# Antibody Fv variants against a hydroxymyristoyl-ACP dehydratase

The target is hydroxymyristoyl-ACP dehydratase from Nitrospirota.

Target sequence: MNTIRREIAACMTDLTESNHVLTSHFTFPDDFVGFQGHFPARKILPGVCQIQCVRFMLERWSTRTVALKEIVGAKYFAPIVPSEQVTCTCKEVRDTSEIFVLKAVLTKGEQKISEIKLKVRFVENNAEQ

Starting heavy (HC) and light (LC) chains, each numbered sequentially: VH: QVQLQESGPGLVKPSETLSLTCSVSGASISDYFWIWIRQPAGKGLEWIGRFLYRPKANYNPSLRSRVTMSVDTSKNQFSLKLTSVTAADTAVYYCARDGSPYIPGLGIAYWGQGTLVTVSS VL: DIQMTQSPATLSASVGDRVSITCRASQSNIIGPAWYQQKPGKAPKLLIYKASRLQSGVPSRFSGSGSGSEFTLTISSLQPDDFAIYYCQQLLVTSSTFGQGTKVEIK

Computed backbone of the complex, before any changes:
């Protein structure tokens, strides 16, 4: 298991579904691994970590591993710094074994942080013996 | 074959610290999420916490102020400390592994045999 | 905070009976529960995860169902080996809660 996936698991505080929309909140502590070297004067969450948060939301919701097929698009409007609560909302999520495209929006309060569009597929995963 | 074994003192005095270690074989401690559960005699199961990565863990809110979990990767062990114990902390303590290396909360498929800890003067 | 209310507390049944145990979460959660069997002096044994997924090696007479806030463990034809205590467990993002337990005993 890579370090970033383990630490993202610790940054998620909830996961809910309402009206076919997944919503979760994340808070990244000052010592989160994604801030290492990014940047010494001002810690800013890398865009790749935001994509990993979306992936983890899908994995927790579905209890399946997510195969990321394509980052269809990613737009970043504002930075995420330590200790800020960020809301991630995923729409067009499908409970299917087929490839599908979803849309995710990250916000801080009313401020839009990013828009992410991913092409993914679920891979079945069972509890190990 | 994954095996978990609890070890530690079976008797702890009130107000002292309960310390337990779980030794793991058949899997690397670094690859999974690890859990402590306890059960007082004749009572139900109580989830204590899940270790995430050093030093982060999720703890039962009712125990959070008294509990610490840790990992020793070189010994393939994880540990529990519970401070300021009372008779109410007398229970069988189980260490356990979460069911998946990637997704926490998939159920608890691997349990230790349990160890009784008695809190008594 | 999600609480798991399990019912009944005790269930008396005969070999061959169909039995059901209910677990209700205090609020809706999309992460489905696990179910465990525990015999005296033994650690719990995982039966069902994600509400309805049967754990490997568990007999097919065990099944789980439900969604949202209400979940059921069913034993389709009770066997002598099935007299035990059963627990549900809600697996939240940052915590977990077990139900109070249901003792299934001989009538």
């Amino acid at each position: 298991m890579n370090t970033i996936r383990r630490e993202i698991a610790a940054c998620m505080t909830d996961l809910t579904e309402s009206n076919h929309v997944l919503t979760s909140h994340f808070t990244f502590p000052d010592d989160f691994v994604g801030f290492q070297g990014h940047f010494p004067a001002r810690k800013i969450l890398p865009g790749v970590c935001q994509i990993q948060c979306v992936r983890f939301m899908l994995e927790r919701w579905s209890t399946r591993t997510v195969a990321l097929k394509e980052i269809v698009g990613a737009k970043y409007f504002a930075p995420i710094v330590p200790s800020e609560q960020v809301t991630c909302t995923c729409k067009e999520v499908r409970d299917t074994s087929e490839i599908f495209v979803l849309k995710a929006v990250l916000t801080k309060g009313e401020q839009k942080i990013s828009e992410i569009k991913l092409k993914v597929r679920f891979v079945e995963n069972n509890a190990e013996q | 074959q994954v095996q978990l074994q609890e070890s530690g003192p079976g008797l702890v005095k009130p107000s002292e610290t309960l310390s337990l270690t779980c030794s793991v074989s058949g899997a690397s401690i670094s690859d999974y999420f690890w859990i402590w559960i306890r059960q007082p005699a004749g009572k139900g199961l109580e989830w204590i916490g899940r270790f995430l990565y050093r030093p982060k863990a999720n703890y039962n809110p009712s125990l959070r102020s008294r509990v610490t979990m840790s990992v020793d990767t070189s010994k393939n062990q994880f540990s529990l400390k519970l401070t300021s114990v009372t008779a109410a902390d007398t229970a069988v303590y189980y260490c356990a592994r979460d069911g998946s290396p990637y997704i926490p909360g998939l159920g608890i498929a691997y349990w230790g045999q349990g160890t009784l800890v008695t809190v008594s003067s | 905070d999600i609480q798991m209310t399990q019912s009944p507390a005790t269930l008396s049944a005969s070999v061959g009976d169909r039995v059901s145990i209910t677990c209700r979460a205090s609020q809706s959660n999309i992460i489905g529960p696990a179910w465990y069997q525990q015999k005296p002096g033994k650690a719990p044994k995982l039966l069902i995860y994600k509400a309805s997924r049967l754990q490997s090696g568990v007999p097919s007479r065990f099944s789980g169902s439900g969604s949202g806030s209400e979940f059921t463990l069913t034993i389709s034809s009770l066997q002598p080996d099935d007299f035990a205590i059963y627990y549900c467990q809600q697996l939240l993002v940052t915590s977990s809660t077990f139900g109070q337990g249901t003792k299934v005993e001989i009538k």

All structures and binding outcomes here are computed predictions, not assay results.

## CDR-H2 and the light-chain loops

For this binder, HC Lys56Arg/Asn58His/Pro101Gly with LC Thr94Asn is predicted to help binding, and the variant replaces the starting design as the template. HC residue 56 trades a salt bridge with target Asp31 for packing against Pro29, while LC Asn94 settles against target Thr13. New hydrogen bonds join HC Gly105 to target Arg60, and LC Arg53 to target Ser62 and Thr63. No single substitution can be credited.

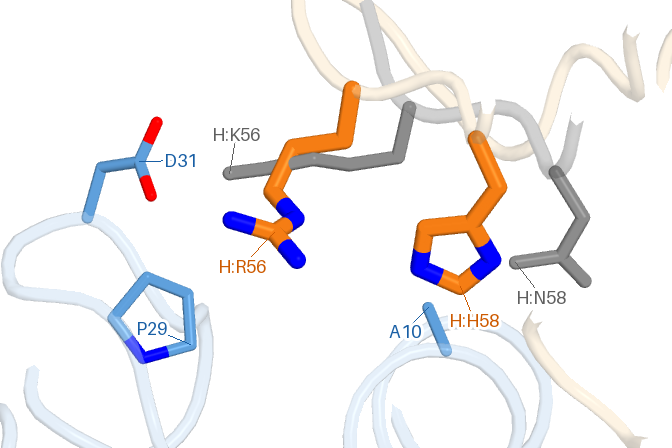
HC Lys56Arg/Asn58His near target Ala10, Pro29 and Asp31, with old side chains gray, new ones orange and target residues blue. Here and below, any dashes link polar atoms that lie close in one sampled model; the discussion ignores those that don't recur across predictions.

Relative to the template, LC Ile31Glu/Arg53Lys/Asn94Asp weakens the predicted association. LC Glu31 forms a salt bridge with target Arg60, but LC Lys53 loses the arginine's hydrogen bonds to target Ser62 and Thr63, and LC Asp94 only grazes target Thr13. These losses may outweigh the new charge pair.

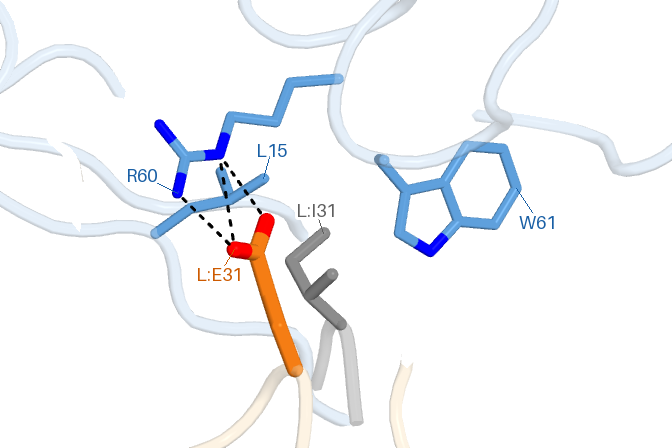
LC Ile31Glu with target Leu15, Arg60 and Trp61.

Under HC Tyr53Lys with LC Leu91Asp/Asn94Asp, the interface is expected to become much weaker. The variant has no reliable modelled placement. In the template, HC Tyr53 lies against helical target residues Glu7 and Ala10, and the LC Leu91 backbone bonds to target Arg60. Charges may suit these sites poorly, though their effects cannot be separated.

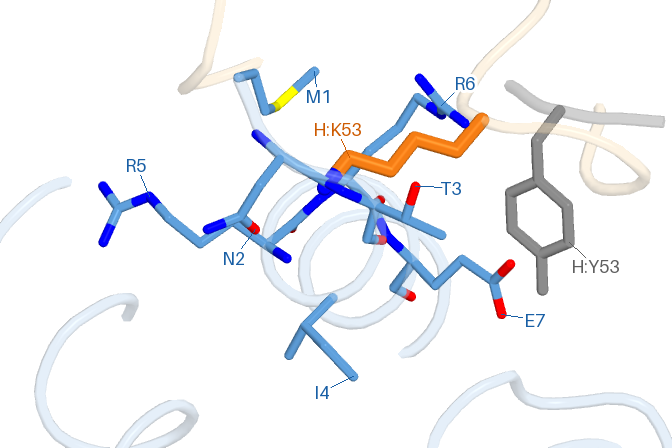
HC Tyr53Lys, laid onto the template's pose, beside target Met1 through Glu7.

## CDR-H3 and neighboring loops

Judged against the template, the HC Tyr102Thr/Tyr110Lys variant's predicted hold is neither firmer nor looser. Both CDR-H3 tyrosines make only glancing contacts. HC Thr102 meets target Met1 and hydrogen-bonds to Arg5, and HC Lys110 rests against target Glu128, without net benefit.

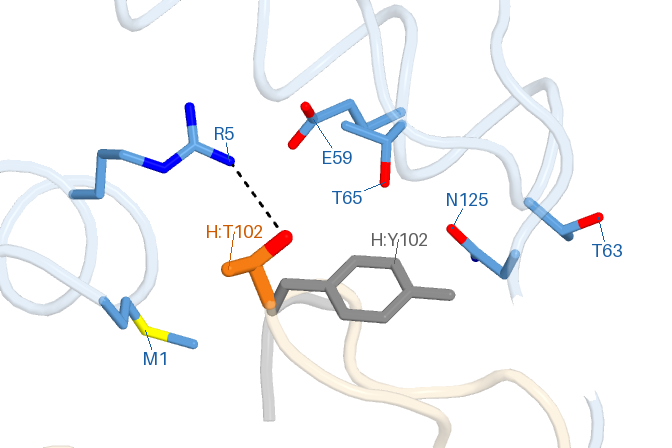
HC Tyr102Thr with target Met1, Arg5, Glu59 and Thr63.

HC Tyr53Arg/Leu106Glu is predicted to hinder binding severely, again leaving no dependable pose. The substitutions remove the ring over target Glu7 and Ala10 and a leucine against target Arg60 and Thr63. A complementary charge nearby may not replace such nonpolar packing, although neither substitution is tested alone.

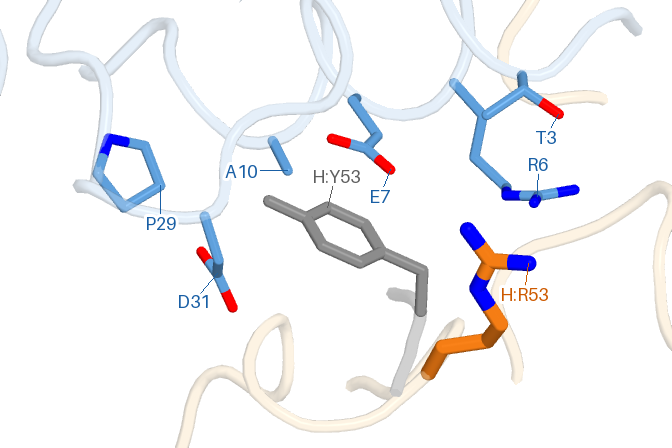
HC Tyr53Arg, laid onto the template's pose, near target Arg6, Glu7 and Ala10.

Compared with the template, HC Tyr102Leu with LC Val93Phe weakens the computed association. HC Leu102 remains peripheral, brushing target Arg5. In CDR-L3, Phe93 extends the valine's contact with target Met12 to Thr13, Phe56 and Arg60, while HC Tyr53 loses target Ala10.

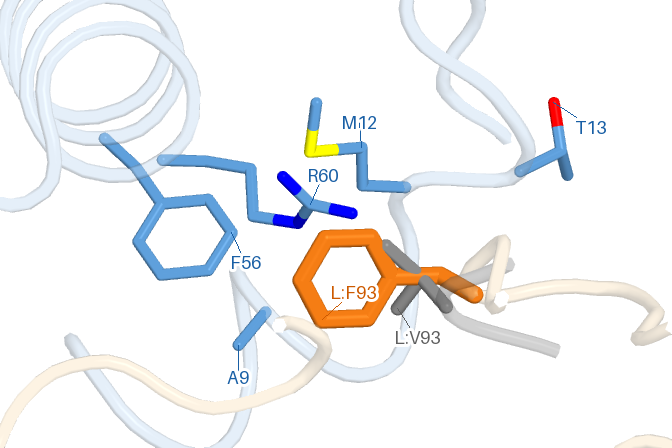
LC Val93Phe with target Met12, Thr13, Phe56 and Arg60.

Under HC Tyr102Leu alone, the modelled interface becomes neither stronger nor weaker. The leucine leans on target Arg6 in place of the tyrosine's faint contacts. This implicates LC Val93Phe in the preceding loss, perhaps because its bulk disturbs the fit elsewhere.

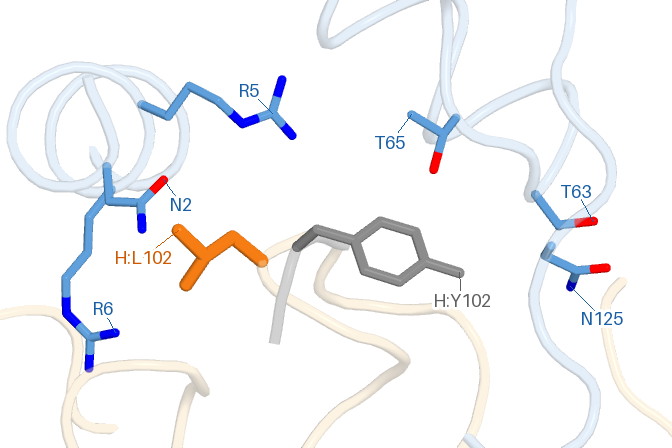
HC Tyr102Leu near target Asn2, Arg5 and Arg6.

Against the template, HC Ser100Asp/Gly105Leu with LC Ile30Gly has a looser predicted hold. HC Leu105 keeps the backbone bond to target Arg60 and adds packing there. However, HC Asp100 loses the serine's light contact with target Glu128, possibly through repulsion, and LC Asn94 loses its packing with target Thr13. LC Gly30 only skims target Leu15 and Thr16.

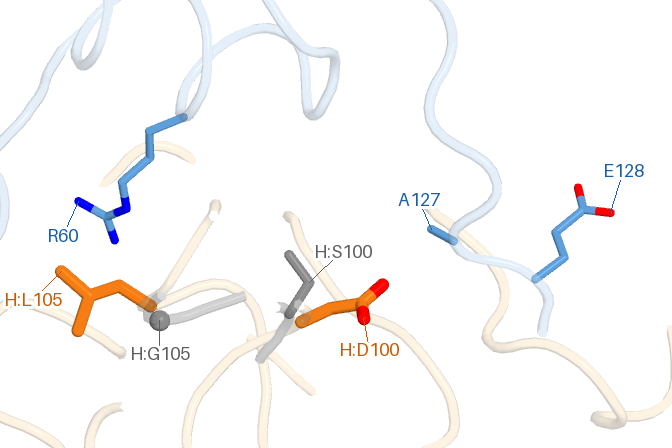
HC Ser100Asp/Gly105Leu with target Arg60, Ala127 and Glu128.

For this binder, HC Gly99Phe/Gly101Trp with LC Ile30Asn is expected to hinder binding. The rings reach target Met1, Glu128 and Gln129, and LC Asn30 meets target Glu17, but LC Val93 loses target Met12. Contacts with the probably mobile chain ends may be worth little, and the glycines may help shape CDR-H3.

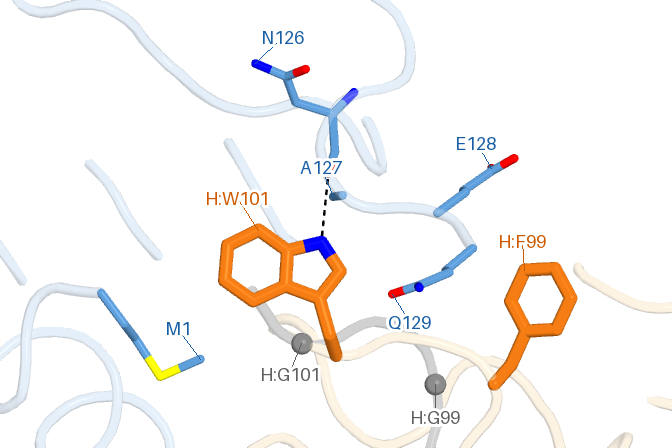
HC Gly99Phe/Gly101Trp with target Met1, Glu128 and Gln129.

## CDR-L3 and the target loop at Thr13 to Leu15

Relative to the template, LC Leu92Ile weakens the predicted association. Both side chains graze target Thr13, and isoleucine also brushes Arg60. The contacts do not explain the loss.

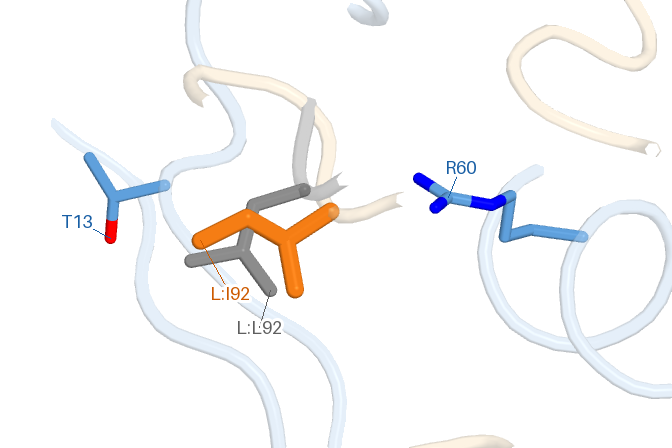
LC Leu92Ile with target Thr13 and Arg60.

Under LC Gln55Arg/Leu92Gln, the interface is predicted to become stronger, and this variant becomes the template. LC Gln92 lies along target Asp14 and Leu15 and hydrogen-bonds to the Leu15 backbone, which neither leucine nor isoleucine can do with its side chain. LC residue 55 has no lasting target contact before or after, so the glutamine is the likelier contributor, although it is not isolated.

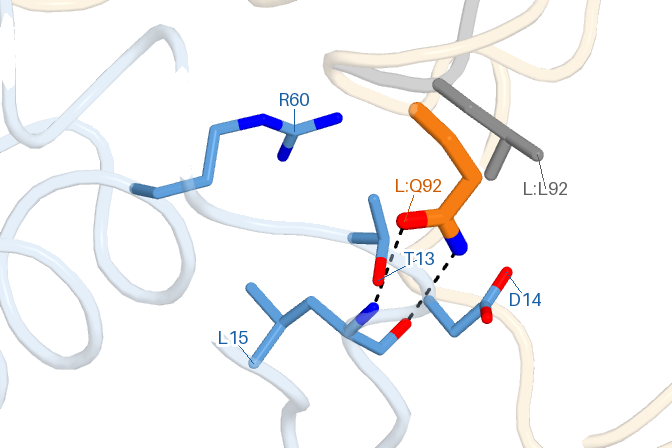
LC Leu92Gln with target Thr13, Asp14, Leu15 and Arg60.

## Around target Arg60 and the N-terminal helix

Judged against that template, HC Ser100Arg/Ile103Asn with LC Ser56Asn has a firmer predicted hold and is carried forward. HC Ile103 offers only packing against target Glu59 and Arg60, whereas Asn103 hydrogen-bonds to Arg60 and the Glu59 backbone and also contacts Phe56. HC Arg100 and LC Asn56 contribute little direct contact. The added polar bonds plausibly offset contacts that CDR-H1 loses with target Arg6.

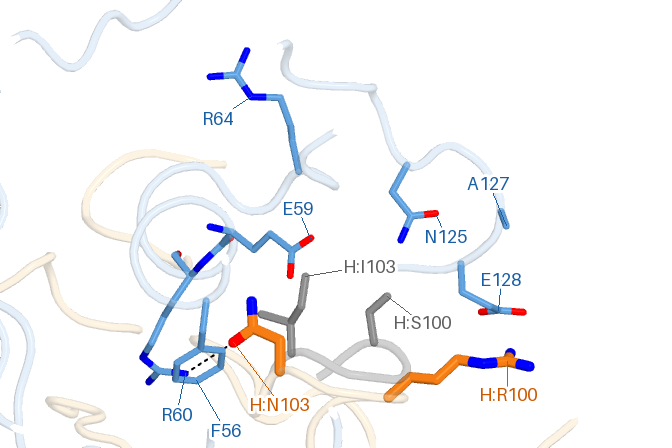
HC Ser100Arg/Ile103Asn with target Phe56, Glu59, Arg60 and Glu128.

HC Asn103Ile/Gly105Leu is predicted to be binding-neutral. The restored isoleucine contacts target Glu59, Thr63 and Arg64 but forfeits the asparagine's hydrogen bonds. HC Leu105 presses against target Arg60, and HC Phe33 gains target Arg6 and Ala9, so gains and losses may cancel.

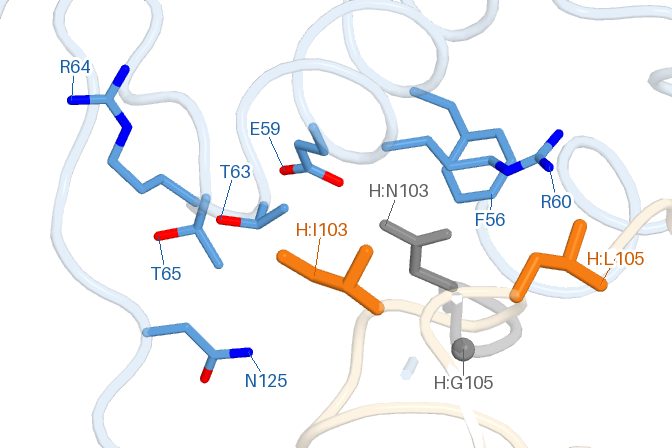
HC Asn103Ile/Gly105Leu with target Phe56, Glu59, Arg60 and Thr63.

Relative to the template, HC Ser30Gly/Pro104Ile with LC Asn29Tyr greatly weakens the modelled association. HC Gly30 keeps the backbone bond to target Arg6, but HC Ile104 loses the proline's packing against target Ala9 and Phe56. LC Tyr29 loses the main-chain pairing with target strand residue Glu17. The pose shifts, and CDR-H2 loses contacts with target Glu7 and Ala10. The proline and asparagine may both help position their loops.

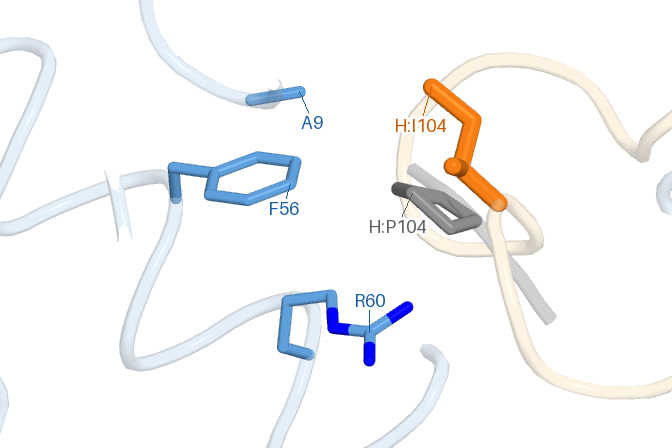
HC Pro104Ile with target Ala9, Phe56 and Arg60.

Under LC Lys50Tyr, the interface is expected to become much weaker. This CDR-L2 tyrosine preserves the lysine's packing and hydrogen bond with target Trp61 and adds contact with Thr63. However, HC Asn103 loses both its bond and its packing with target Arg60, suggesting that the ring disturbs the neighboring CDR-H3 site.

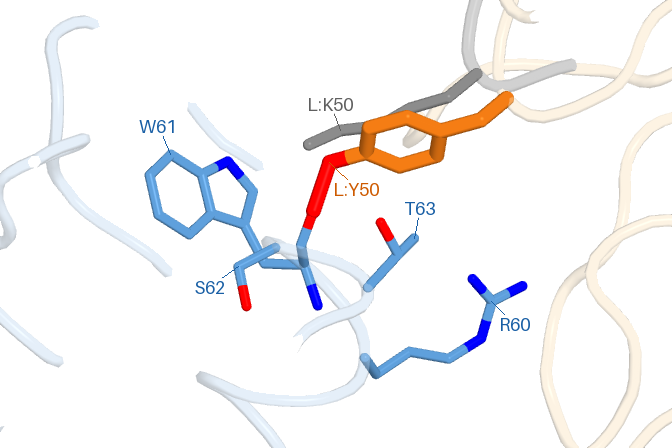
LC Lys50Tyr with target Arg60, Trp61, Ser62 and Thr63.

Against the template, the HC Gly105Leu variant's predicted hold is firmer, and the substitution is retained. Glycine scarcely reaches target Arg60, whereas leucine rests against it, probably covering the arginine's aliphatic stem. HC Phe33 gains target Arg6 and Ala9, although some other contacts with that helix lapse. The earlier Leu105 variants therefore seem limited by their accompanying substitutions. In particular, the comparison with Asn103Ile/Gly105Leu favors asparagine at HC position 103.

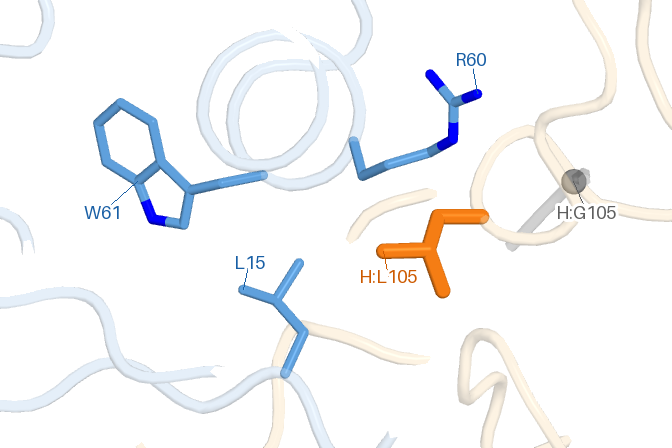
HC Gly105Leu with target Leu15, Arg60 and Trp61.

For this binder, HC Phe33Ile/Tyr102His is predicted to hinder binding. In CDR-H1, Phe33 spans target Arg6, Ala9 and Ala10, but isoleucine makes no persistent contact. HC His102 keeps target Arg5 and Arg6 while losing a backbone bond to Arg60. Position 102 tolerates substitution in an earlier template, so losing the phenylalanine is the likelier cause.

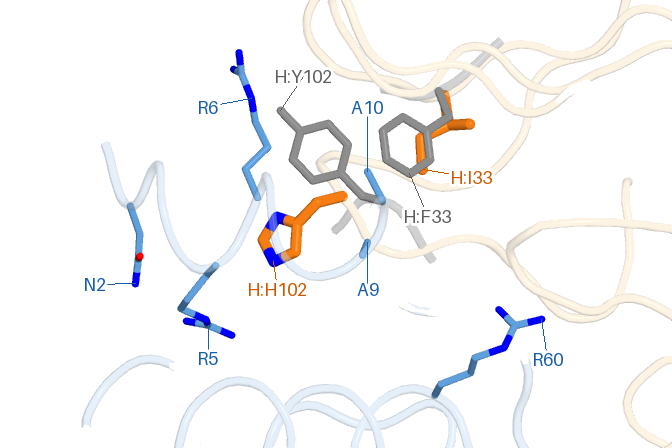
HC Phe33Ile/Tyr102His with target Arg5, Arg6, Ala9, Ala10 and Arg60.

## The complete interface

The best design carries HC Lys56Arg/Asn58His/Ser100Arg/Pro101Gly/Ile103Asn/Gly105Leu and LC Gln55Arg/Ser56Asn/Leu92Gln/Thr94Asn. It is predicted to bind far better than the starting design, with a confidently modelled interface.

Its sequence: VH: QVQLQESGPGLVKPSETLSLTCSVSGASISDYFWIWIRQPAGKGLEWIGRFLYRPRAHYNPSLRSRVTMSVDTSKNQFSLKLTSVTAADTAVYYCARDGRGYNPLLGIAYWGQGTLVTVSS VL: DIQMTQSPATLSASVGDRVSITCRASQSNIIGPAWYQQKPGKAPKLLIYKASRLRNGVPSRFSGSGSGSEFTLTISSLQPDDFAIYYCQQLQVNSSTFGQGTKVEIK

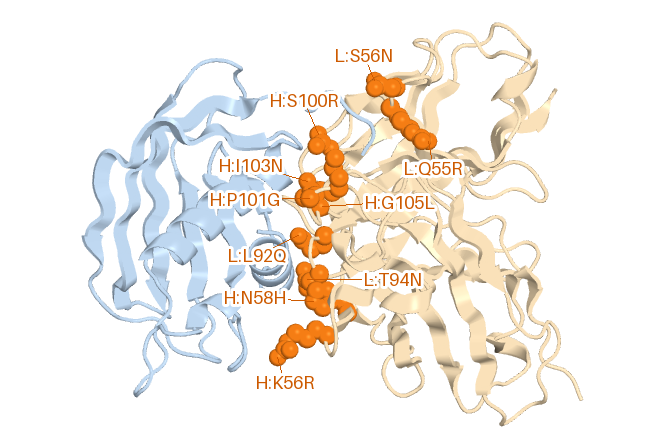
The final complex, with the target pale blue, the binder pale orange and side chains that differ from the start as orange spheres.

The predictions favor a binder centered on target Arg60, with leucine at HC 105, asparagine at HC 103 and hydrogen bonds from the CDR-H3 backbone. On the target helix bearing Arg6 to Ala10, they favor the aromatic HC Phe33 and Tyr53, with HC Pro104 and Leu106 also retained, although the evidence for these comes from combined substitutions.

Along target Met12 to Glu17, they favor a compact LC Val93 and amides at LC 29, 92 and 94, all three of which hydrogen-bond to the target backbone, Asn29 through its own main chain. Beside target Trp61 to Thr63, they favor the long, hydrogen-bonding LC Lys50 and Arg53.

The predictions disfavor tyrosine at LC 50, isoleucine at LC 92 and probably phenylalanine at LC 93. Less certainly, they argue against charges at HC 53 and 106, acidic residues in CDR-L3, and large rings directed at the target's chain ends.